The target is a bacterial antitoxin. The site on it is a mostly helical surface with adjoining loops, where hydrophobic side chains lie among charged and polar ones. The binder is a nanobody, with three binding loops, CDR1 to CDR3, on a supporting framework.

Target sequence: MRDNELILEILHQIQESAQKVIQRFQIISKPNDFTDTSNGVEKMDAICMMLIVIGESLKKLDKLTDNDLLSKYPDIDWKKAKGMRDIITHHYADINADTVFFTCKRKIPDLLVTIQKIINDLKV

Starting nanobody: EVQLVESGGGLVQPGRSLTLSCAASGFTVSDYFMGWYRQAPGKQRELVAAIADELTLYADSVKGRFTISRDNAKNSIYLQMNSLRPEDTALYYCAAADELSFLSYWGQGTQVTVSS

Computed backbone of the complex, before any changes:
């Protein structure tokens, strides 16, 4: 039996993870900041861990909601967002820091806004 | 099927200009991170210029000389290269990356040679 308590818990985990990405990205002004210093490398690793958590949590959310929740919010490509976990986990050595930079700058803020909207819409 | 086809490379003298073109099919260029990369012999591939939505980014070595642009009607990106130098000699690749799936696609490359 799935319940709304677990759905909200997963949504809050996604929200928190996206917020950590944004926080860790604050000192990154260009893609080479991820690769040119040890501090930047640590930020990239920490960001990618949160992207994995987001992808996995999105998969769990879809399973619990029978694909009926995220599909109502089509501004985000949820299929691609769910896939982040598999790509990062299996191909991390090949992940392009330039792509991670634009993921953080363009996609994660939009995902966070949408997740916050979903949480608010589920409140009675 | 995703394809990226570069054109416009060639042999040019220092100080001259060249325009590279990249025609995309199988996806819409405005939905992706699009970039120009270059690789000189014996060197690592490096990002030269990138465009995503309204955001553009340039390597320090080309800033002020190169301009990336996008033509959504032709589903293409371009690299205007001005004031070319011998150190700009490289194989130039067009690339597309999906910022959520991290899948990336690469063209075959177009050679730019800058020499007297």
């Amino acid at each position: 039996m799935r319940d709304n308590e677990l759905i909200l818990e997963i949504l809050h985990q996604i929200q928190e993870s996206a917020q950590k990405v944004i926080q860790r990205f604050q000192i990154i002004s260009k893609p080479n900041d991820f690769t040119d210093t040890s501090n930047g490398v640590e930020k990239m690793d920490a960001i990618c861990m949160m992207l994995i958590v987001i992808g996995e949590s999105l998969k769990k959310l879809d399973k619990l909601t029978d694909n009926d929740l995220l599909s109502k919010y089509p501004d985000i490509d949820w299929k691609k967002a769910k896939g982040m976990r598999d790509i990062i986990t299996h191909h991390y050595a090949d992940i392009n820091a330039d792509t991670v930079f634009f993921t953080c700058k363009r996609k994660i803020p939009d995902l966070l806004v949408t997740i916050q909207k979903i949480i608010n819409d589920l409140k009675v | 099927e995703v394809q990226l086809v570069e054109s416009g490379g060639g042999l040019v003298q220092p100080g001259r200009s060249l325009t590279l073109s990249c025609a995309a099919s199988g996806f819409t260029v405005s939905d992706y991170f699009m970039g120009w990369y270059r690789q000189a012999p014996g060197k690592q591939r490096e990002l030269v210029a990138a465009i995503a939505d309204e955001l553009t980014l340039y390597a320090d070595s080309v800033k002020g000389r190169f301009t990336i642009s996008r033509d959504n009607a032709k589903n293409s990106i371009y690299l205007q290269m001005n004031s070319l130098r011998p150190e700009d000699t490289a194989l130039y690749y067009c690339a597309a990356a999906d910022e959520l799936s991290f899948l990336s696609y690469w063209g075959q490359g177009t050679q730019v040679t800058v020499s007297s």

Every structure here, and every verdict on whether a mutation helps, hurts or leaves binding alone, is computed rather than measured. Numbering runs sequentially along each chain and follows no antibody scheme. Each round mutates the parent, meaning the best nanobody so far, and is compared with it.

## Round 1: Leu57→Gln

Leu57, in CDR2, rests against target Pro31 and Phe102. With glutamine there, the design ranks far worse and yields no reliable model of the complex. A polar amide may be a poor substitute for leucine's hydrophobic contact in this parent.

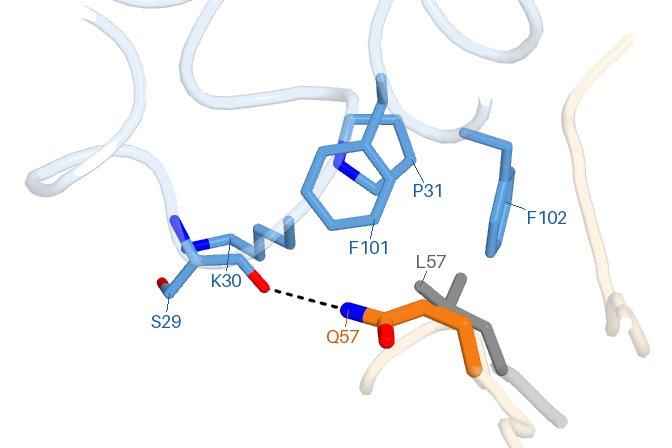
Leu57→Gln near target Pro31 and Phe102, with the old side chain gray, the new one orange and target residues blue. In every panel, a dashed line is a polar contact in that particular model; a bond that most other predictions lack is treated as absent in the text.

## Round 2: Asp53→Gly

Asp53 of CDR2 forms a salt bridge with target Arg106. Glycine is predicted to improve binding, and this variant becomes the parent. Gly53 only grazes Arg106, and binder Glu99 stops packing against target Thr103. These losses do not explain the gain, though glycine may let the loop adopt a more comfortable shape.

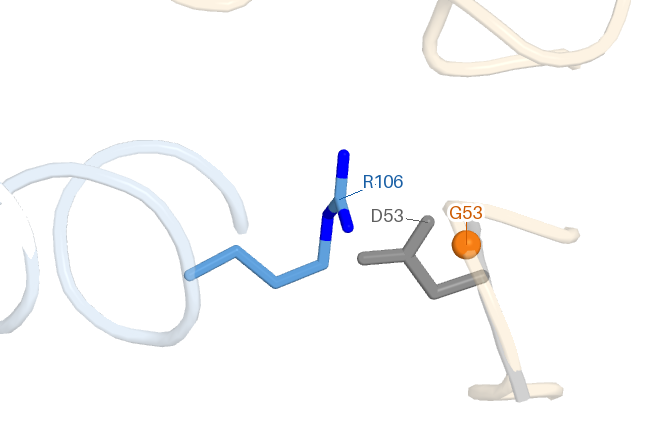
Asp53→Gly beside target Arg106.

## Round 3: Leu57→Ser and Leu100→Phe

Leu57 touches target Pro31 and Phe102, while Leu100 in CDR3 meets target Lys80 and Lys107. The pair comes out ahead in the prediction, and both mutations are carried forward.

Ser57 makes little contact, but Phe100 keeps both lysines and adds target Ala81, Met84 and Thr103. Elsewhere, binder Asp60 gains a salt bridge to target Lys30. The larger ring plausibly fills the space better, although neither mutation can be credited alone.

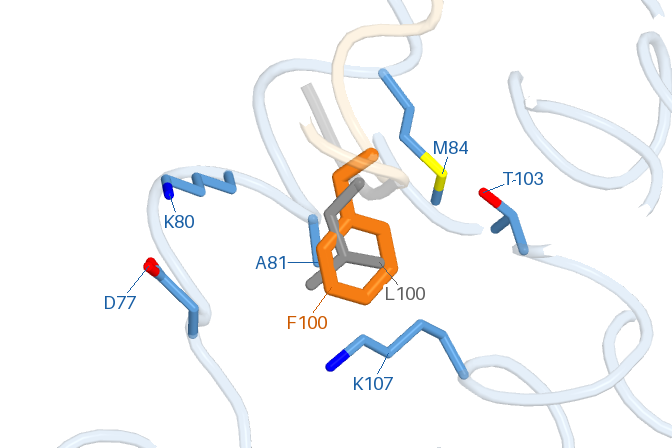
Leu100→Phe among target Lys80, Ala81, Met84, Thr103 and Lys107.

## Round 4: Glu99→Arg and Phe100→Met

In CDR3, Glu99 makes a salt bridge with target Arg106 and a backbone hydrogen bond with target Thr103, while Phe100 lies between target Lys80 and Lys107. The predicted loss is large, with no dependable placement of the nanobody. Arginine may be repelled by this positive patch, and methionine lacks the ring's broad face, but the effects cannot be separated.

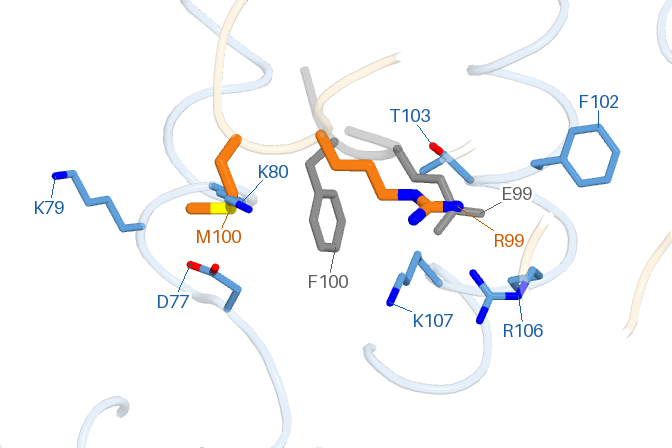
Glu99→Arg and Phe100→Met, overlaid on the parent's pose, near target Lys80, Arg106 and Lys107.

## Round 5: Ser57→Gly and Phe102→Trp

Ser57 only brushes the target. The binder's Phe102, in CDR3, nestles among target Leu51, Met84, Ile88, Ile95, Thr99, Val100 and Thr103, and shares a backbone-to-backbone hydrogen bond with target Asn96. This variant is predicted to bind far more weakly, and its pose is uncertain. Tryptophan may be too bulky for that largely hydrophobic pocket, though the glycine could contribute.

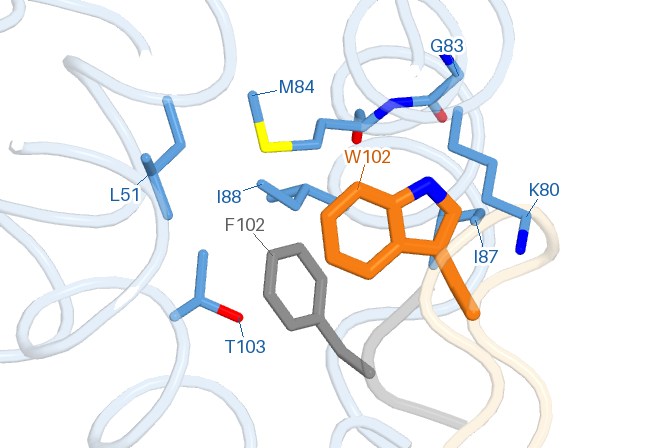
Phe102→Trp, overlaid on the parent's pose, near target Leu51, Met84, Ile87 and Ile88.

## Round 6: Gly53→Lys

Gly53 in CDR2 scarcely reaches target Arg106. Lysine ranks far worse. It lies against Arg106, bringing two positive charges together, and binder Ala52 loses its backbone hydrogen bond to that arginine. Repulsion is a likely cause, and since glycine also outranks aspartate, the position may prefer to have no side chain.

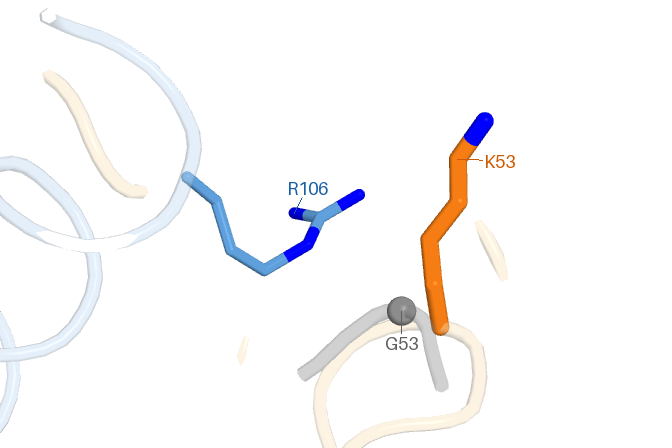
Gly53→Lys beside target Arg106.

## Round 7: Phe100→Leu and Phe102→Glu

Both CDR3 rings touch target Met84 and Thr103, with Phe102 occupying the hydrophobic pocket. Replacing them is predicted to impair binding severely, and no trustworthy pose emerges. Burying glutamate's charge is probably costly, and the return to leucine may give up some packing as well.

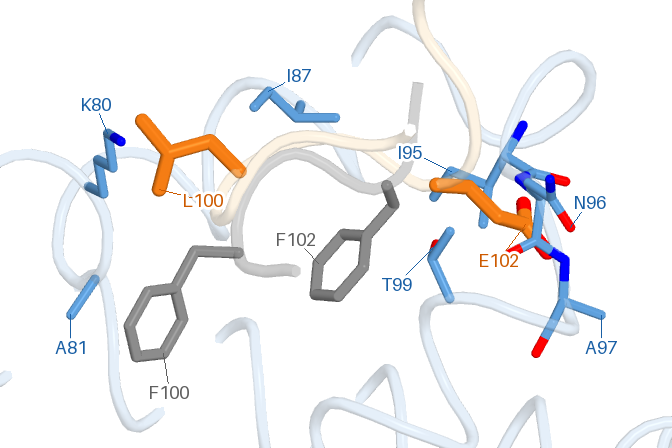
Phe100→Leu and Phe102→Glu, overlaid on the parent's pose, near target Lys80, Ala81, Ile87 and Ile95.

## Round 8: Ser57→Gln

Ser57 of CDR2 lightly touches target Pro31 and Phe102. Glutamine ranks about the same, so the parent keeps serine. Gln57 packs against both residues, while the salt bridge from binder Asp60 to target Lys30 disappears, perhaps an even trade. Glutamine fares much worse in round 1, but there it replaces leucine in a different parent: a mutation's effect depends on its context.

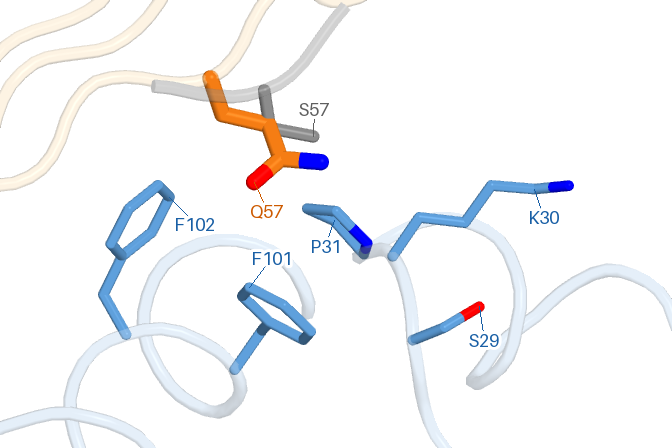
Ser57→Gln near target Lys30, Pro31 and Phe102.

## Round 9: Leu103→Met

Leu103, in CDR3, lies against target Ile87, His91 and Asp94. Methionine comes out behind in the prediction. It reaches the same residues, although binder Asp60 again loses its salt bridge. Branched leucine may fit this surface better than a more flexible chain does.

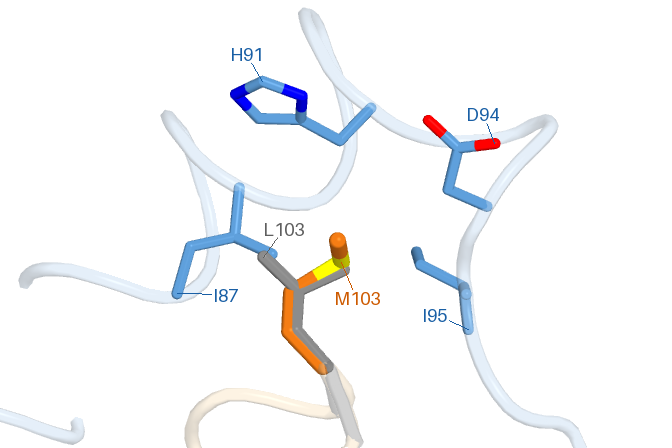
Leu103→Met near target Ile87, His91, Asp94 and Ile95.

## Round 10: Glu99→Ile and Phe102→Ile

Glu99 pairs with target Arg106, and binder Phe102 fills the pocket around target Met84 and Ile88. The double mutant ranks far worse and cannot be placed with confidence. Isoleucine offers neither a negative charge nor an aromatic ring, and either loss could be responsible.

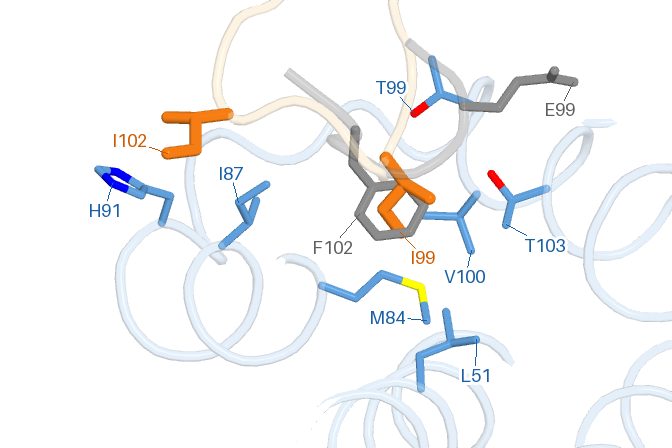
Glu99→Ile and Phe102→Ile, overlaid on the parent's pose, near target Met84, Ile87, Val100 and Thr103.

## Round 11: Phe33→Ser

Phe33 in CDR1 covers target Asp98, Thr99 and Phe102. The serine variant is predicted to bind more weakly. Ser33 hardly reaches the latter two residues, and the backbone hydrogen bond between binder Ala52 and target Arg106 is lost. Serine is probably too small to replace the ring's packing.

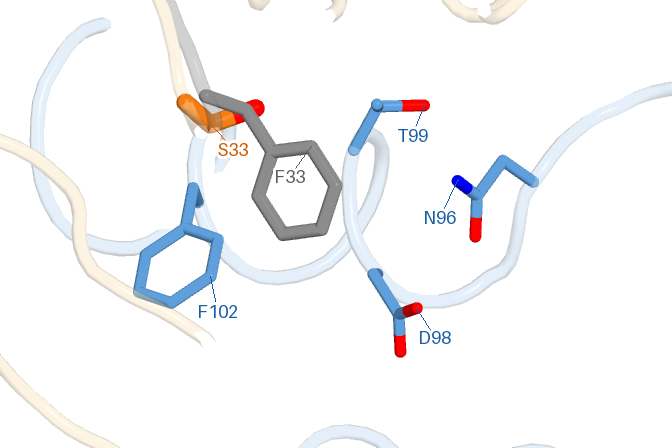
Phe33→Ser near target Asp98, Thr99 and Phe102.

## Round 12: Leu103→Asn

The parent's Leu103 contacts target Ile87, His91 and Asp94. Asparagine brings a large predicted loss, leaving no reliable contacts to inspect. Because it is close to leucine in size but polar, the result suggests that hydrophobic character matters here.

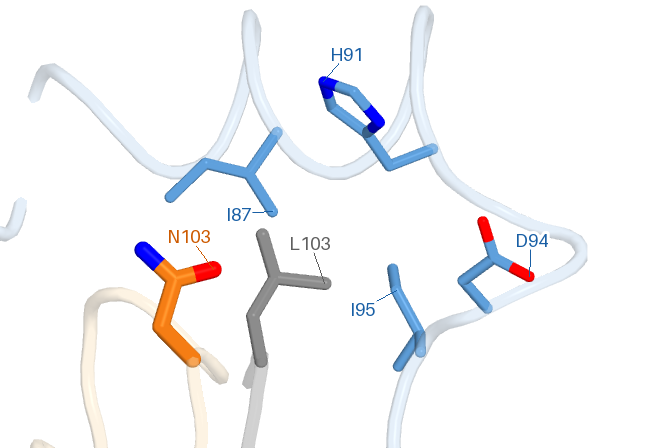
Leu103→Asn near target Ile87, His91, Asp94 and Ile95.

## Round 13: Glu99→Phe and Leu103→Gln

These CDR3 residues face different patches, Glu99 by target Arg106 and Lys107, and Leu103 by target Ile87 and His91. Together the mutations fall far behind in the prediction, without a settled pose. A polar residue at 103 may hurt as in round 12, and removing glutamate's charge may add to the cost.

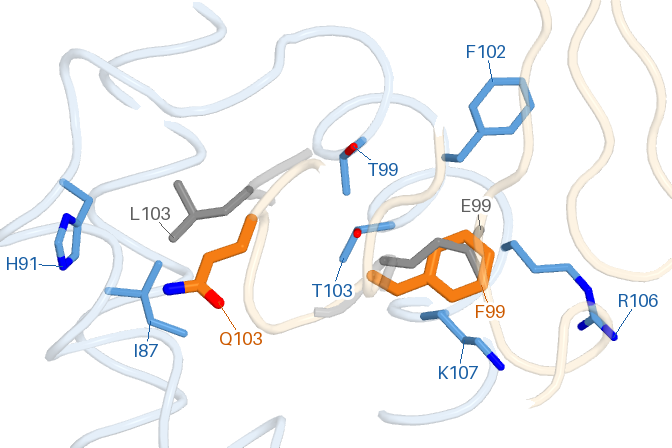
Glu99→Phe and Leu103→Gln with target Ile87, His91, Arg106 and Lys107.

## Round 14: Phe102→Ile

Binder Phe102, enclosed by target residues including Met84, Ile88, Ile95 and Val100, now changes alone. Isoleucine is predicted to impair binding greatly, and the complex is poorly defined. Hydrophobicity thus seems insufficient, and the pocket probably needs the ring's size and flat shape. This mutation could by itself account for round 10.

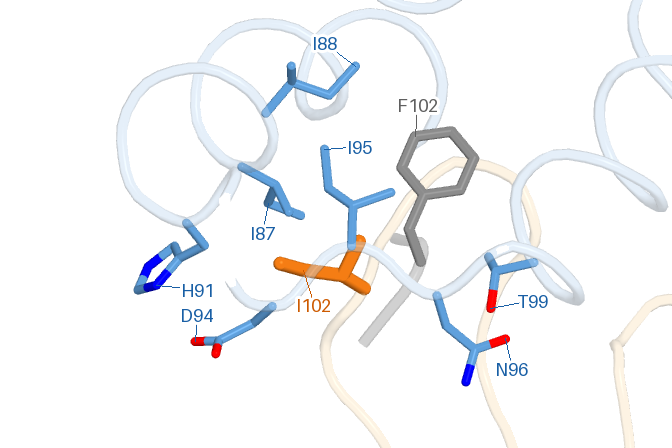
Phe102→Ile near target Ile87, Ile88, Ile95 and Thr99.

## Round 15: Ser104→Leu

Ser104 in CDR3 forms a hydrogen bond with target Asn96. Leucine ranks far better, and the variant becomes the parent.

Leu104 packs against Asn96, and binder Ser57 settles onto target Phe102. Meanwhile, binder Glu99 gives up its hydrogen bond to target Thr103 and its salt bridge to target Arg106. Polar bonds near the surface compete with water, so the area leucine covers may be worth more than the bonds lost.

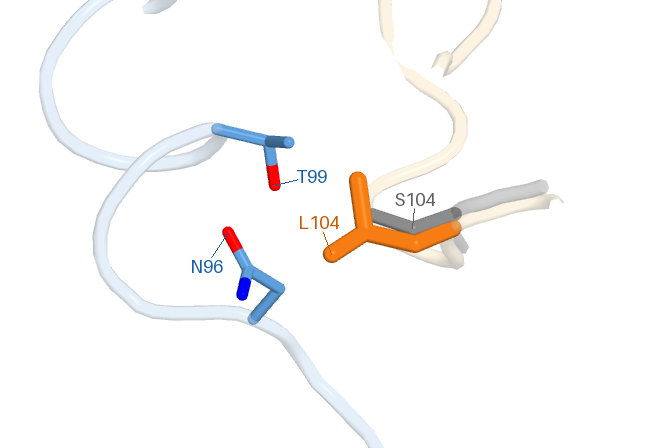
Ser104→Leu beside target Asn96 and Thr99.

## Round 16: Leu104→Ala

Leu104 now leans on target Asn96. Trimming it to alanine gives a large predicted loss. Ala104 makes only faint contact with Asn96, and although binder Glu99 recovers both bonds, they do not compensate. This suggests that leucine's bulk, more than the removal of serine's hydroxyl, explains round 15.

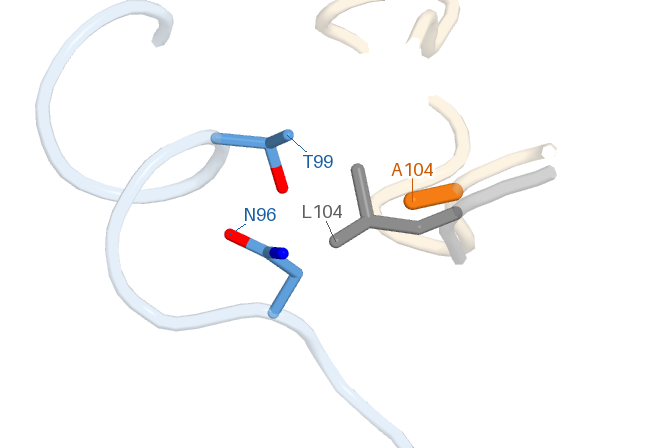
Leu104→Ala beside target Asn96 and Thr99.

## Round 17: Leu55→Trp

Leu55 of CDR2 sits against target Phe102, Lys105 and Arg106. With tryptophan, the nanobody is predicted to bind much more weakly. Trp55 touches target Phe101 and Lys105, while binder Leu47, Ala50 and Ala52 lose interactions with target Pro31, Phe102 and Arg106, respectively. Binder Glu99 also ends up near the like charge of target Asp77. The large ring seems to push the interface out of alignment.

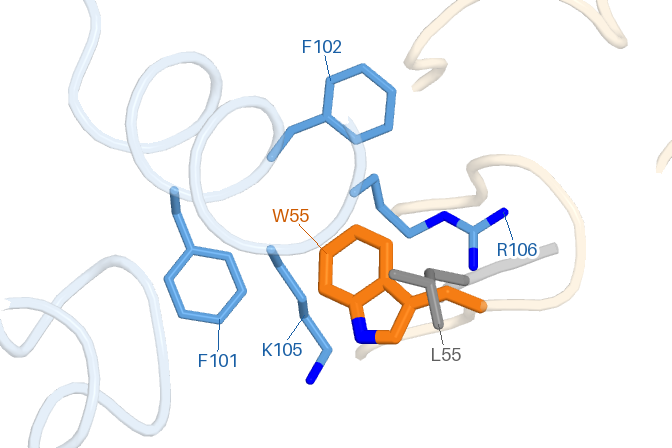
Leu55→Trp near target Phe101, Phe102, Lys105 and Arg106.

## Round 18: Phe100→Asn

Phe100 in CDR3 spans target Lys80, Ala81, Met84, Thr103 and Lys107. Asparagine ranks far worse and gives no convincing pose. A small amide probably cannot cover the nonpolar surface offered by the alanine, the methionine and the lysines' hydrocarbon stems.

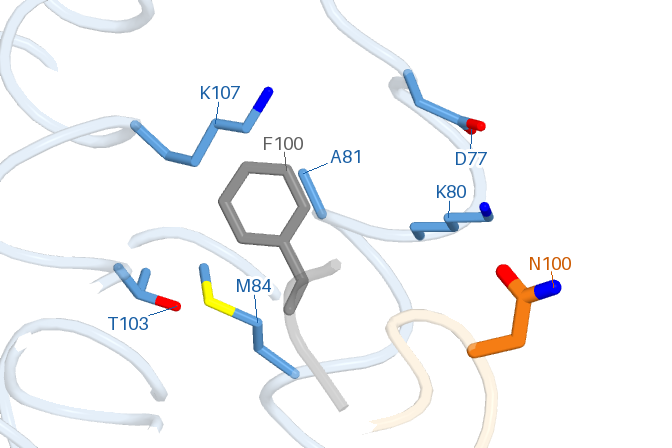
Phe100→Asn, overlaid on the parent's pose, among target Lys80, Ala81, Met84 and Lys107.

## Round 19: Glu99→Gly and Leu103→Pro

In this parent, Glu99 forms a salt bridge with target Lys107, and Leu103 touches target Ile87, His91, Asp94 and Ile95. The prediction puts the pair far behind, with its position on the target unresolved. Beyond removing those side chains, flexible glycine and rigid proline could each distort CDR3.

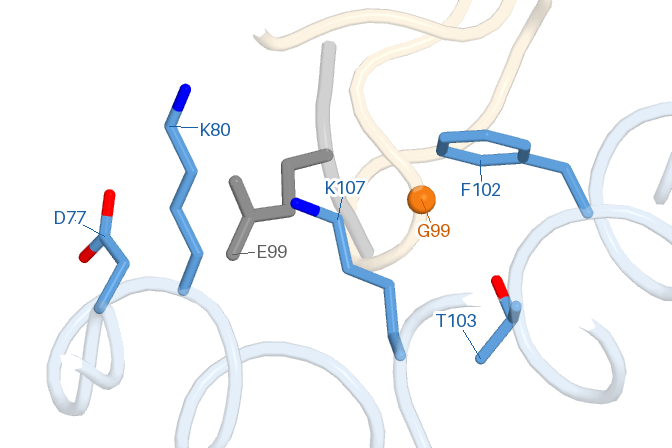
Glu99→Gly near target Lys80, Thr103 and Lys107.

## The final design

The best design is the variant from round 15. It carries Asp53→Gly, Leu57→Ser, Leu100→Phe and Ser104→Leu, has a confidently modelled interface, and is predicted to bind far more tightly than the starting nanobody.

Final nanobody: EVQLVESGGGLVQPGRSLTLSCAASGFTVSDYFMGWYRQAPGKQRELVAAIAGELTSYADSVKGRFTISRDNAKNSIYLQMNSLRPEDTALYYCAAADEFSFLLYWGQGTQVTVSS

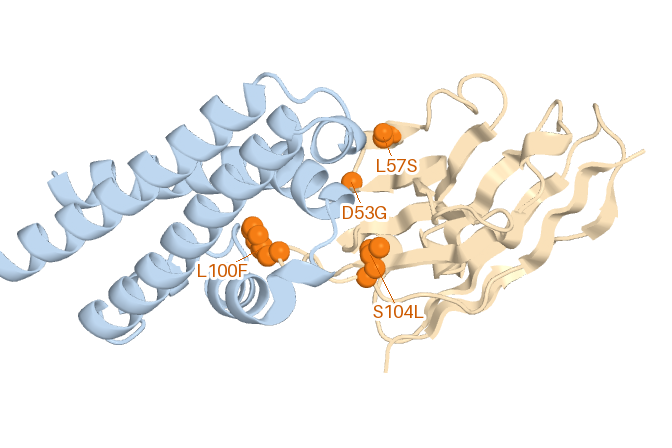
The whole final complex, with the target pale blue, the binder pale orange and side chains that differ from the start as orange spheres.

## What this target wants

The predictions favor a CDR3 with well-fitted hydrophobic side chains. Binder position 102 wants phenylalanine for the pocket lined by target Met84, Ile88, Ile95 and Val100, and position 100 suits another between target Lys80 and Lys107. Leucine is preferred at 103, against target Ile87 and His91, and at 104, over target Asn96.

A second patch centres on target Phe102, where the predictions favor a ring over serine at binder position 33 and leucine over tryptophan at 55. Nearby, glycine does best at 53, while 57 accepts serine or glutamine in the parent where they are compared.

Polar contacts complete the modelled interface. Framework Tyr37 hydrogen-bonds to target Asn96 and Asp98, and binder Asp98 and Glu99 pair with target Lys80 and Lys107, respectively. None of these binder residues is mutated alone, so their individual worth remains open.

The predictions argue against positive charge beside target Arg106, extra bulk at binder position 55, small side chains at 33 or 104, polar ones at 100 or 103, and giving up phenylalanine at 102.